Student: The target is a bacterial carboxymuconolactone decarboxylase family protein.

Target sequence: MNLFDTLAVHKRLFWSWLPFSGMLLGGGRIPRQDTEMIILRVAYLCECEYELQHHTRIARRFRLDDVWQQKICSYPDYSGLTHRQEALLQAVDEMVLSRTISDDTWAELAVYLDKKQCVEFAMLVSQYEALATTIATLRIQTDFA

Starting antibody Fv: VH: EVQLQESGPSLVKPSQTLSLTCSVTGDSNSLPGWSWIRKFPGNKLEYMGYIIYRDYTYYHPSLKSRISITRDTSKNQYYLQLNSVTTEDTATYYCASYTGTVWGAGTTVTVSS VL: DIVLTQSPATLSVTPGDSVSLSCRASQSVFIFLHWYQQKSHESPRLLIKYASTRESGIPSRFSGSGSGTDFTLSINSVETEDFGMYFCQQHSFRSSTFGGGTKLEIK

Folding the sequences together gives this model.
Amino acid sequence: MNLFDTLAVHKRLFWSWLPFSGMLLGGGRIPRQDTEMIILRVAYLCECEYELQHHTRIARRFRLDDVWQQKICSYPDYSGLTHRQEALLQAVDEMVLSRTISDDTWAELAVYLDKKQCVEFAMLVSQYEALATTIATLRIQTDFA
Amino acid sequence: EVQLQESGPSLVKPSQTLSLTCSVTGDSNSLPGWSWIRKFPGNKLEYMGYIIYRDYTYYHPSLKSRISITRDTSKNQYYLQLNSVTTEDTATYYCASYTGTVWGAGTTVTVSS
Amino acid sequence: DIVLTQSPATLSVTPGDSVSLSCRASQSVFIFLHWYQQKSHESPRLLIKYASTRESGIPSRFSGSGSGTDFTLSINSVETEDFGMYFCQQHSFRSSTFGGGTKLEIK
């Protein structure tokens, strides 16, 4: 993976980053299907092809098929989403576009996420937005054709 | 069912401002954003821009200095202004949903002295 | 700016022929490429979204393929109602552009 090869040039940072990133991806309290949905939405909004390529492939393993991924990659269209999915994606959209969420969006998010999950959600969105910036800045090339 | 209708002048003089209105009827809650597209003589389409959630806008780079897309949600109307028009702005102007699933019938605007 | 180059500019065919229309992007658009049909005196009509997903109500003879920079719209057994203009569109969150179009006409 070009991402890992590039980040591993700075070995101390890479070995600190890798466990943290792995915890957000597979070790958290947010169901993995929702985590992949959130990551795909961030990648779409940030126009990060590197993460789009990887996470469209990963999402299929968690039963997020192409039709579902197209709904996620269609801002601001929330049609066909569950109330939970809409609440999550609206919060992602506001975080990426406005760098916070409104009180109404927070209230809706808190219907579906407990306190630990709210912290995890904010860290997940922020981490993948920062990762998209890092990938673009370092000109990390995609791994697939 | 959502319906879109463009309205405005069919003839505009060079150097004037072209102003068009898109009126939306039907269940507009399900369509959060709107686009303006134009078709030139010779069958070329140009995506002019959009307006979506919280008045975020996008404008085609070639138009950015002279285009404005705005809305009035109380009237369910969306507006296009194109300043300093030339004969090269002669086209059929369409409003459409942001996703391209619903289109107006189009309005032909001629820019001529 | 992302430039979409459609080829051929004109394609003359007999009803019943199968055809392929090309759209090439100047830089990758991933799968965020869409296909429209426009017949004379009509508004554009969305055919294919996200490179390969047929819009509801579109006949199964239309299909799309590709990702990245090279995309194809295929029409299996062209019908007389299919003649007209075909446009590709890239539509990412931050930008949207159309290709120059392909005219599909009767031979």

Tutor: Every structure and outcome here reflects a computed prediction of the interface, with no laboratory measurement behind it.

Student: Numbering sequentially along each chain, with H: for heavy, L: for light and no prefix for the target, do H:R54S and L:F30L make the association less stable?

Tutor: Yes, it is predicted to be less stable. H:R54 forms a salt bridge with E94 and a hydrogen bond to S98, while L:F30 lies against E49, L52, Q53 and T56. Serine lacks the charge and leucine the flat ring, so either could be responsible. The candidate has no reliable placement on the target, and the starting design stays.

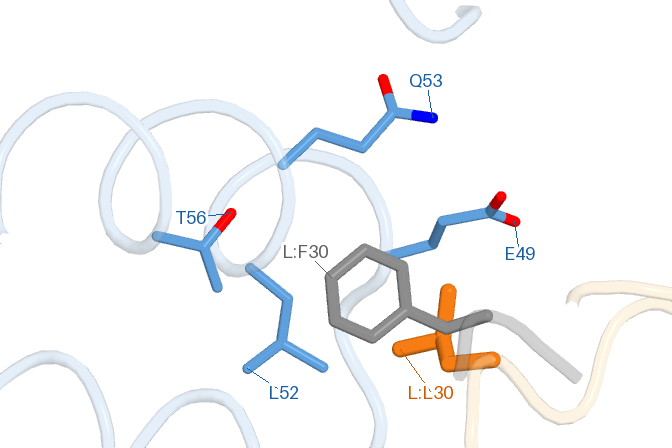
L:F30L beside E49, L52, Q53 and T56, with the old side chain gray, the new one orange and target residues blue. These views use one predicted model apiece and draw its polar contacts as dashes; only those that persist from model to model count as bonds in the text.

Student: For L:F30N with L:T53V, which way does binding move?

Tutor: Downward, in the prediction, so neither is kept. Asparagine offers less surface to the helix around L52, and valine lacks the hydroxyl that lets L:T53 hydrogen-bond to Q70. Both explanations are inferences, since the new contacts are uncertain.

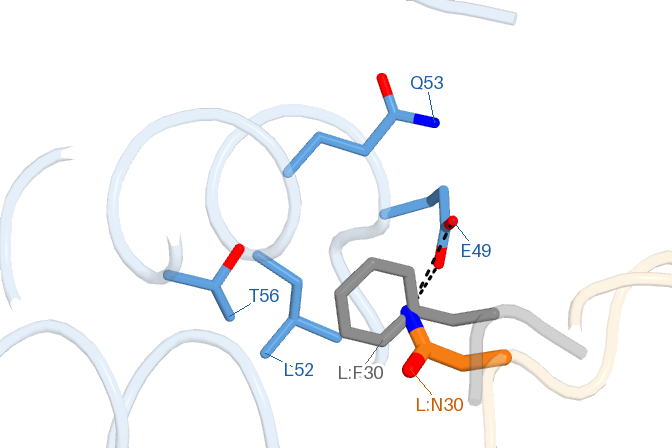
L:F30N with target residues E49, L52, Q53 and T56.

Student: What's the verdict on L:F30H with L:F93M?

Tutor: Unfavorable: weaker predicted binding. L:F93 nestles among Y44, L45, Y75 and L97, a largely hydrophobic patch that flexible methionine may fill less well. Histidine keeps a ring at L:30, but a smaller, more polar one. No dependable arrangement emerges, and the pair is dropped.

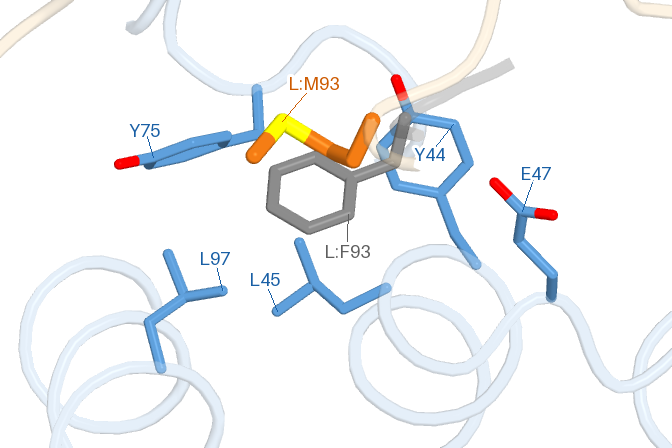
L:F93M amid Y44, L45, E47, Y75 and L97.

Student: Say we put in L:F30L and L:Y50F. Gain, loss, or no real change?

Tutor: A predicted loss. L:Y50 rests against Q70 and hydrogen-bonds to the backbone of C73, a bond that phenylalanine's side chain cannot make. But the L:F30 ring goes too, and the new geometry is unclear, so the blame cannot be divided.

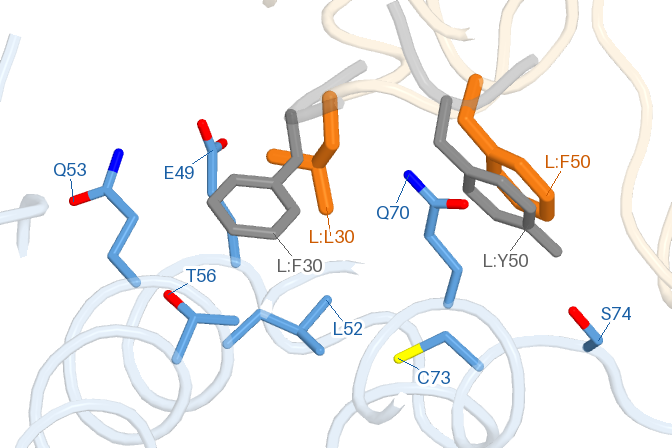
L:F30L and L:Y50F with target residues including L52, Q53, Q70 and C73.

Student: Is H:T99Y with L:T53N an improvement?

Tutor: No, a computed regression. H:T99 only grazes S74 and D77, and a bulky tyrosine might crowd that loop. Asparagine at L:53 can still hydrogen-bond, though perhaps not with the geometry Q70 needs. The modelled complex is too uncertain to confirm either idea.

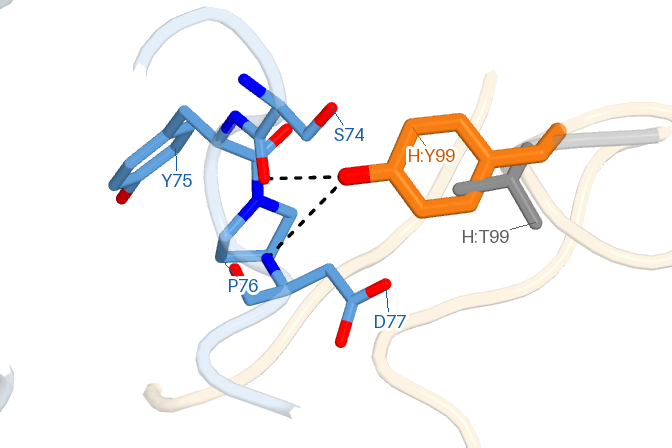
H:T99Y near S74, Y75, P76 and D77.

Student: Do H:I52V and L:F32P destabilize the association?

Tutor: Yes, its expected stability falls. H:I52 contacts Y75 and P76, and L:F32 contacts Y44, L52 and C73. Valine shortens the first side chain, while proline removes a ring and may distort CDR-L1. The candidate finds no convincing fit, and the start remains the best design so far.

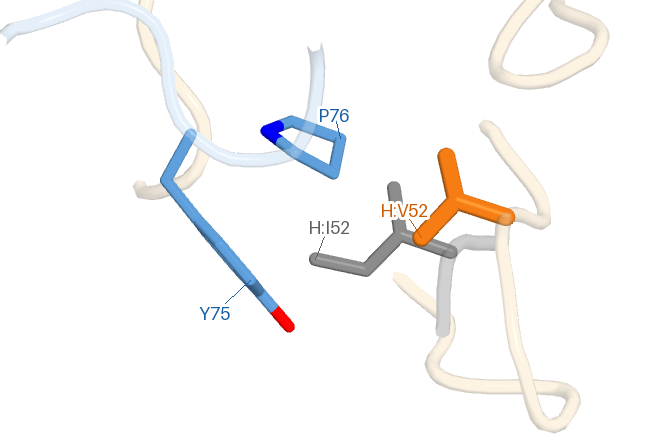
H:I52V next to Y75 and P76.

Student: In which direction do H:G33A, H:R54K and L:S92K take binding?

Tutor: Sharply upward, the prediction says. H:A33 reaches P76, where glycine has no steady contact, and H:K54 keeps the E94 salt bridge while losing the bond to S98. L:K92 lies against E47 in place of serine's hydrogen bond. Elsewhere, L:Y50 gains a hydrogen bond to S74, and L:F93 gains packing and a backbone hydrogen bond with E47. The added methyl may fill a small gap, but no substitution can be credited alone. All three carry forward.

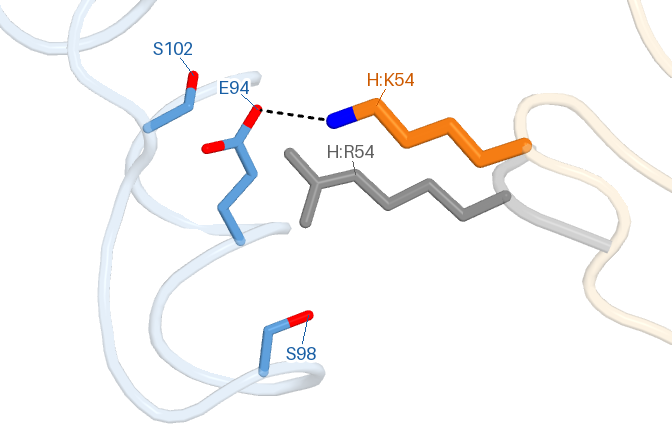
H:R54K with E94, S98 and S102.

Student: Suppose we add H:Y56D and L:F32W to that design. Gain, loss, or neither?

Tutor: A large predicted loss, so both are discarded. H:Y56 has no steady partner in this design, whereas L:F32 sits against Y44, L52 and C73, where tryptophan may be too big. Without a trustworthy structure, the new negative charge is also a suspect.

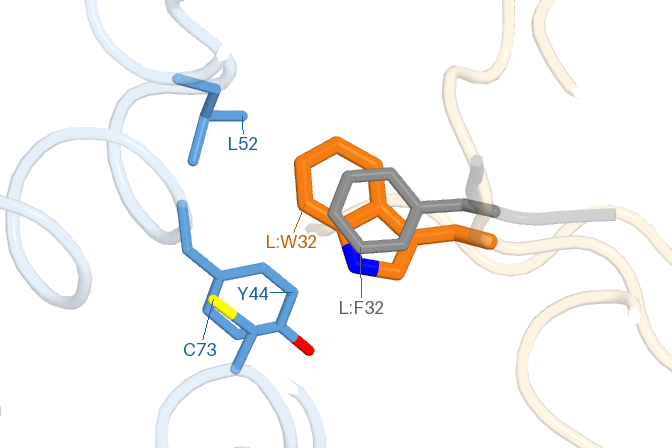
L:F32W beside Y44, L52 and C73.

Student: Does H:K54R with L:F30W improve binding?

Tutor: No, predicted binding regresses badly. Both arginine and lysine can pair with E94, as the earlier designs show, which casts suspicion on tryptophan's bulk against the L52 helix. That is only an inference, as the candidate cannot be placed with confidence. Neither substitution stays.

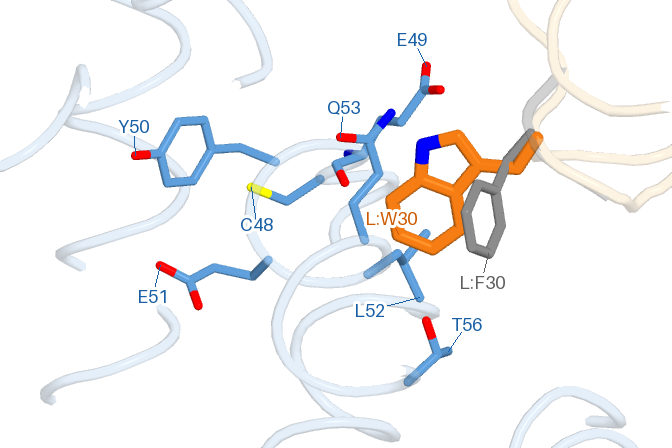
L:F30W laid onto the earlier design's pose, near target residues including E49, L52, Q53 and T56.

Student: And the verdict on H:I52F with L:F30V?

Tutor: Unfavorable, with far weaker binding expected. Phenylalanine could crowd Y75 and P76, while valine is probably too short to span E49 through T56 as the ring does. Where the new side chains would sit is unresolved, and the pair is set aside.

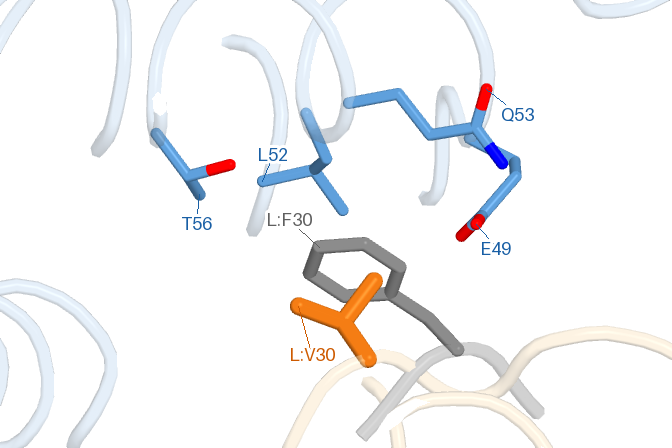
L:F30V facing E49, L52, Q53 and T56.

Student: Say we combine H:Y56E, H:Y98W and L:F32Y. Does binding gain, lose or hold?

Tutor: It loses heavily in the prediction. H:Y98 leans on Y75 and P76, where tryptophan needs more room. Tyrosine at L:32 brings a hydroxyl into mostly nonpolar surroundings, and H:E56 adds a charge. With no settled structure to separate these possibilities, the cause stays open. The best design so far is unchanged.

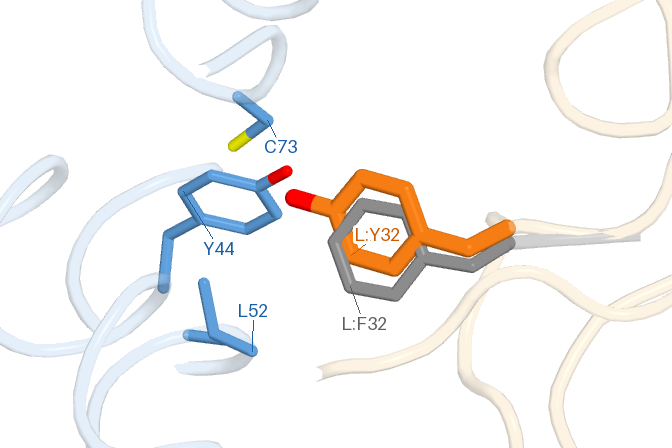
L:F32Y laid onto the earlier design's pose, with Y44, L52 and C73.

Student: Do H:L31S and H:P32G amount to an improvement?

Tutor: Yes, a predicted improvement, and both are kept. H:31 has no steady contact before or after, and glycine gives up proline's contact with P76. H:Y53 picks up L97 and L:Y50 settles against C73, while packing is lost between H:Y98 and P76 and between L:F93 and E47. These trades don't clearly explain the gain, though a more flexible CDR-H1 might help.

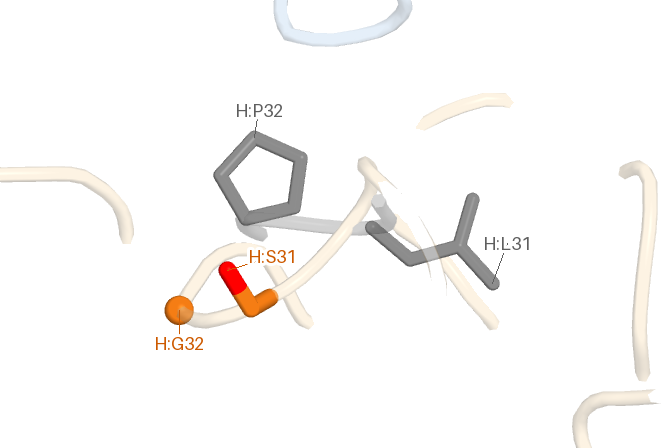
H:P32G and H:L31S, with the old binder laid onto the new pose and no target residue close enough to draw.

Student: Do H:Y58A and L:S28R make the association less stable?

Tutor: No, it is modelled as more stable, and both carry forward. L:S28 hydrogen-bonds to E49, whereas the longer, positive arginine lies along it and forms a salt bridge. H:58 has no steady contact either way. H:Y53 trades L97 for Q90, H:Y98 gains contact with S74 and a hydrogen bond to Y44, and L:Y50 loses its packing against C73. The charge pair is a plausible cause, though the alanine may contribute.

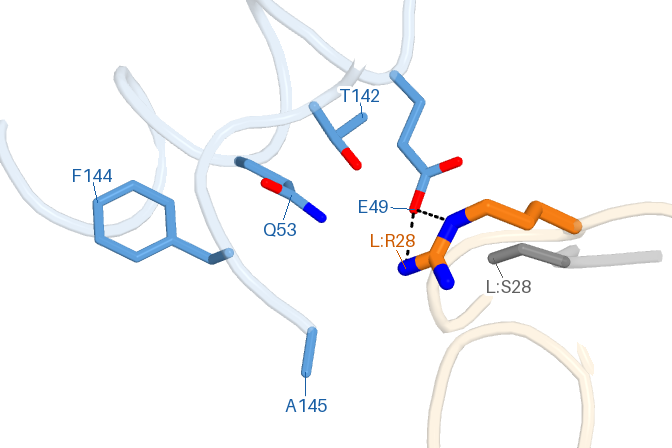
L:S28R with E49, Q53, T142, F144 and A145.

Student: Which way does binding go with H:Y56S and L:F30D?

Tutor: Steeply downward, as computed, so neither is adopted. H:Y56 now touches L97, which serine may not reach. Aspartate replaces the L:F30 ring with a negative charge near E49, inviting repulsion, although the candidate's own contacts cannot be established.

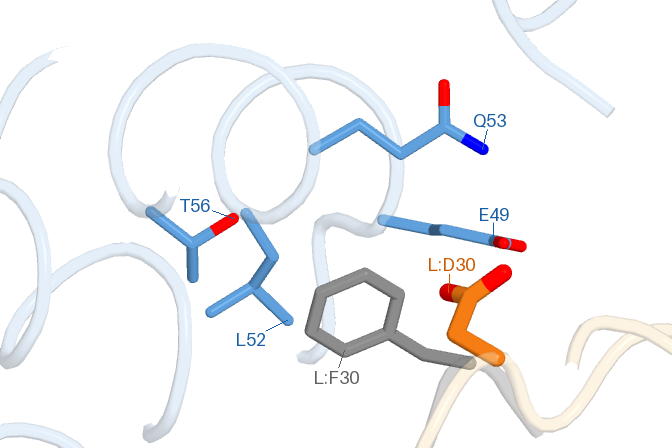
L:F30D laid onto the earlier design's pose, beside E49, L52, Q53 and T56.

Student: What's the verdict on H:G32Y, L:Y50F and L:F93R?

Tutor: Unfavorable: much weaker predicted binding. H:Y32 reaches S79, where glycine only brushes P76. L:F50 still touches Q70 but loses the hydrogen bonds to the Q70 and C73 backbones. L:R93 keeps Y44, L45 and Y75 and bonds to L45's backbone, yet loses L97 and the backbone bond to E47. Heavy-chain contacts shift too, with H:I52 moving from Y75 to P76 and H:Y56 leaving L97. Lost bonds and a charge in a hydrophobic patch may outweigh the additions.

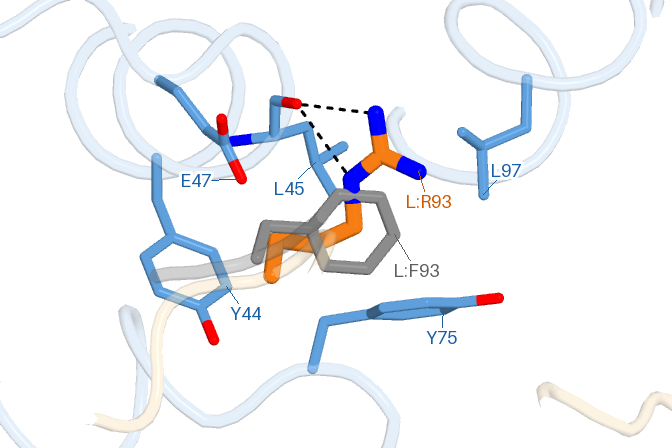
L:F93R among Y44, L45, E47, Y75 and L97.

Student: Which design is best overall?

Tutor: The one carrying H:L31S, H:P32G, H:G33A, H:R54K, H:Y58A, L:S28R and L:S92K, which is predicted to bind far better than the start.

Final sequence: VH: EVQLQESGPSLVKPSQTLSLTCSVTGDSNSSGAWSWIRKFPGNKLEYMGYIIYKDYTAYHPSLKSRISITRDTSKNQYYLQLNSVTTEDTATYYCASYTGTVWGAGTTVTVSS VL: DIVLTQSPATLSVTPGDSVSLSCRASQRVFIFLHWYQQKSHESPRLLIKYASTRESGIPSRFSGSGSGTDFTLSINSVETEDFGMYFCQQHKFRSSTFGGGTKLEIK

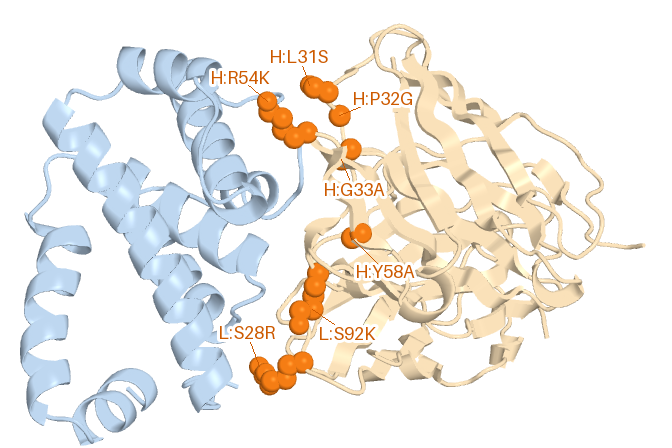
The final complex, with the target pale blue, the binder pale orange and side chains that differ from the start as orange spheres.

Student: What does this target want from a binder?

Tutor: The predictions favor three phenylalanines: L:F30 against the L52 helix, L:F32 beside Y44, L52 and C73, and L:F93 among Y44, L45, Y75 and L97. Around them, they favor hydroxyls at L:Y50 and L:T53 for the Q70 region, and long, positive side chains near acids, with L:R28 at E49 and L:K92 and L:R94 at E47.

On the heavy chain, they favor small residues at H:31 to H:33, with H:A33, H:I52, H:Y53 and H:Y98 gathered around Y75. H:Y53 also bonds to E94, H:Y98 bonds to Y44, and H:Y56 covers L97.

They disfavor candidates that resize those phenylalanines, make them polar or charged, or remove the hydroxyls facing Q70. Since every candidate combines substitutions, each single-position preference remains an inference.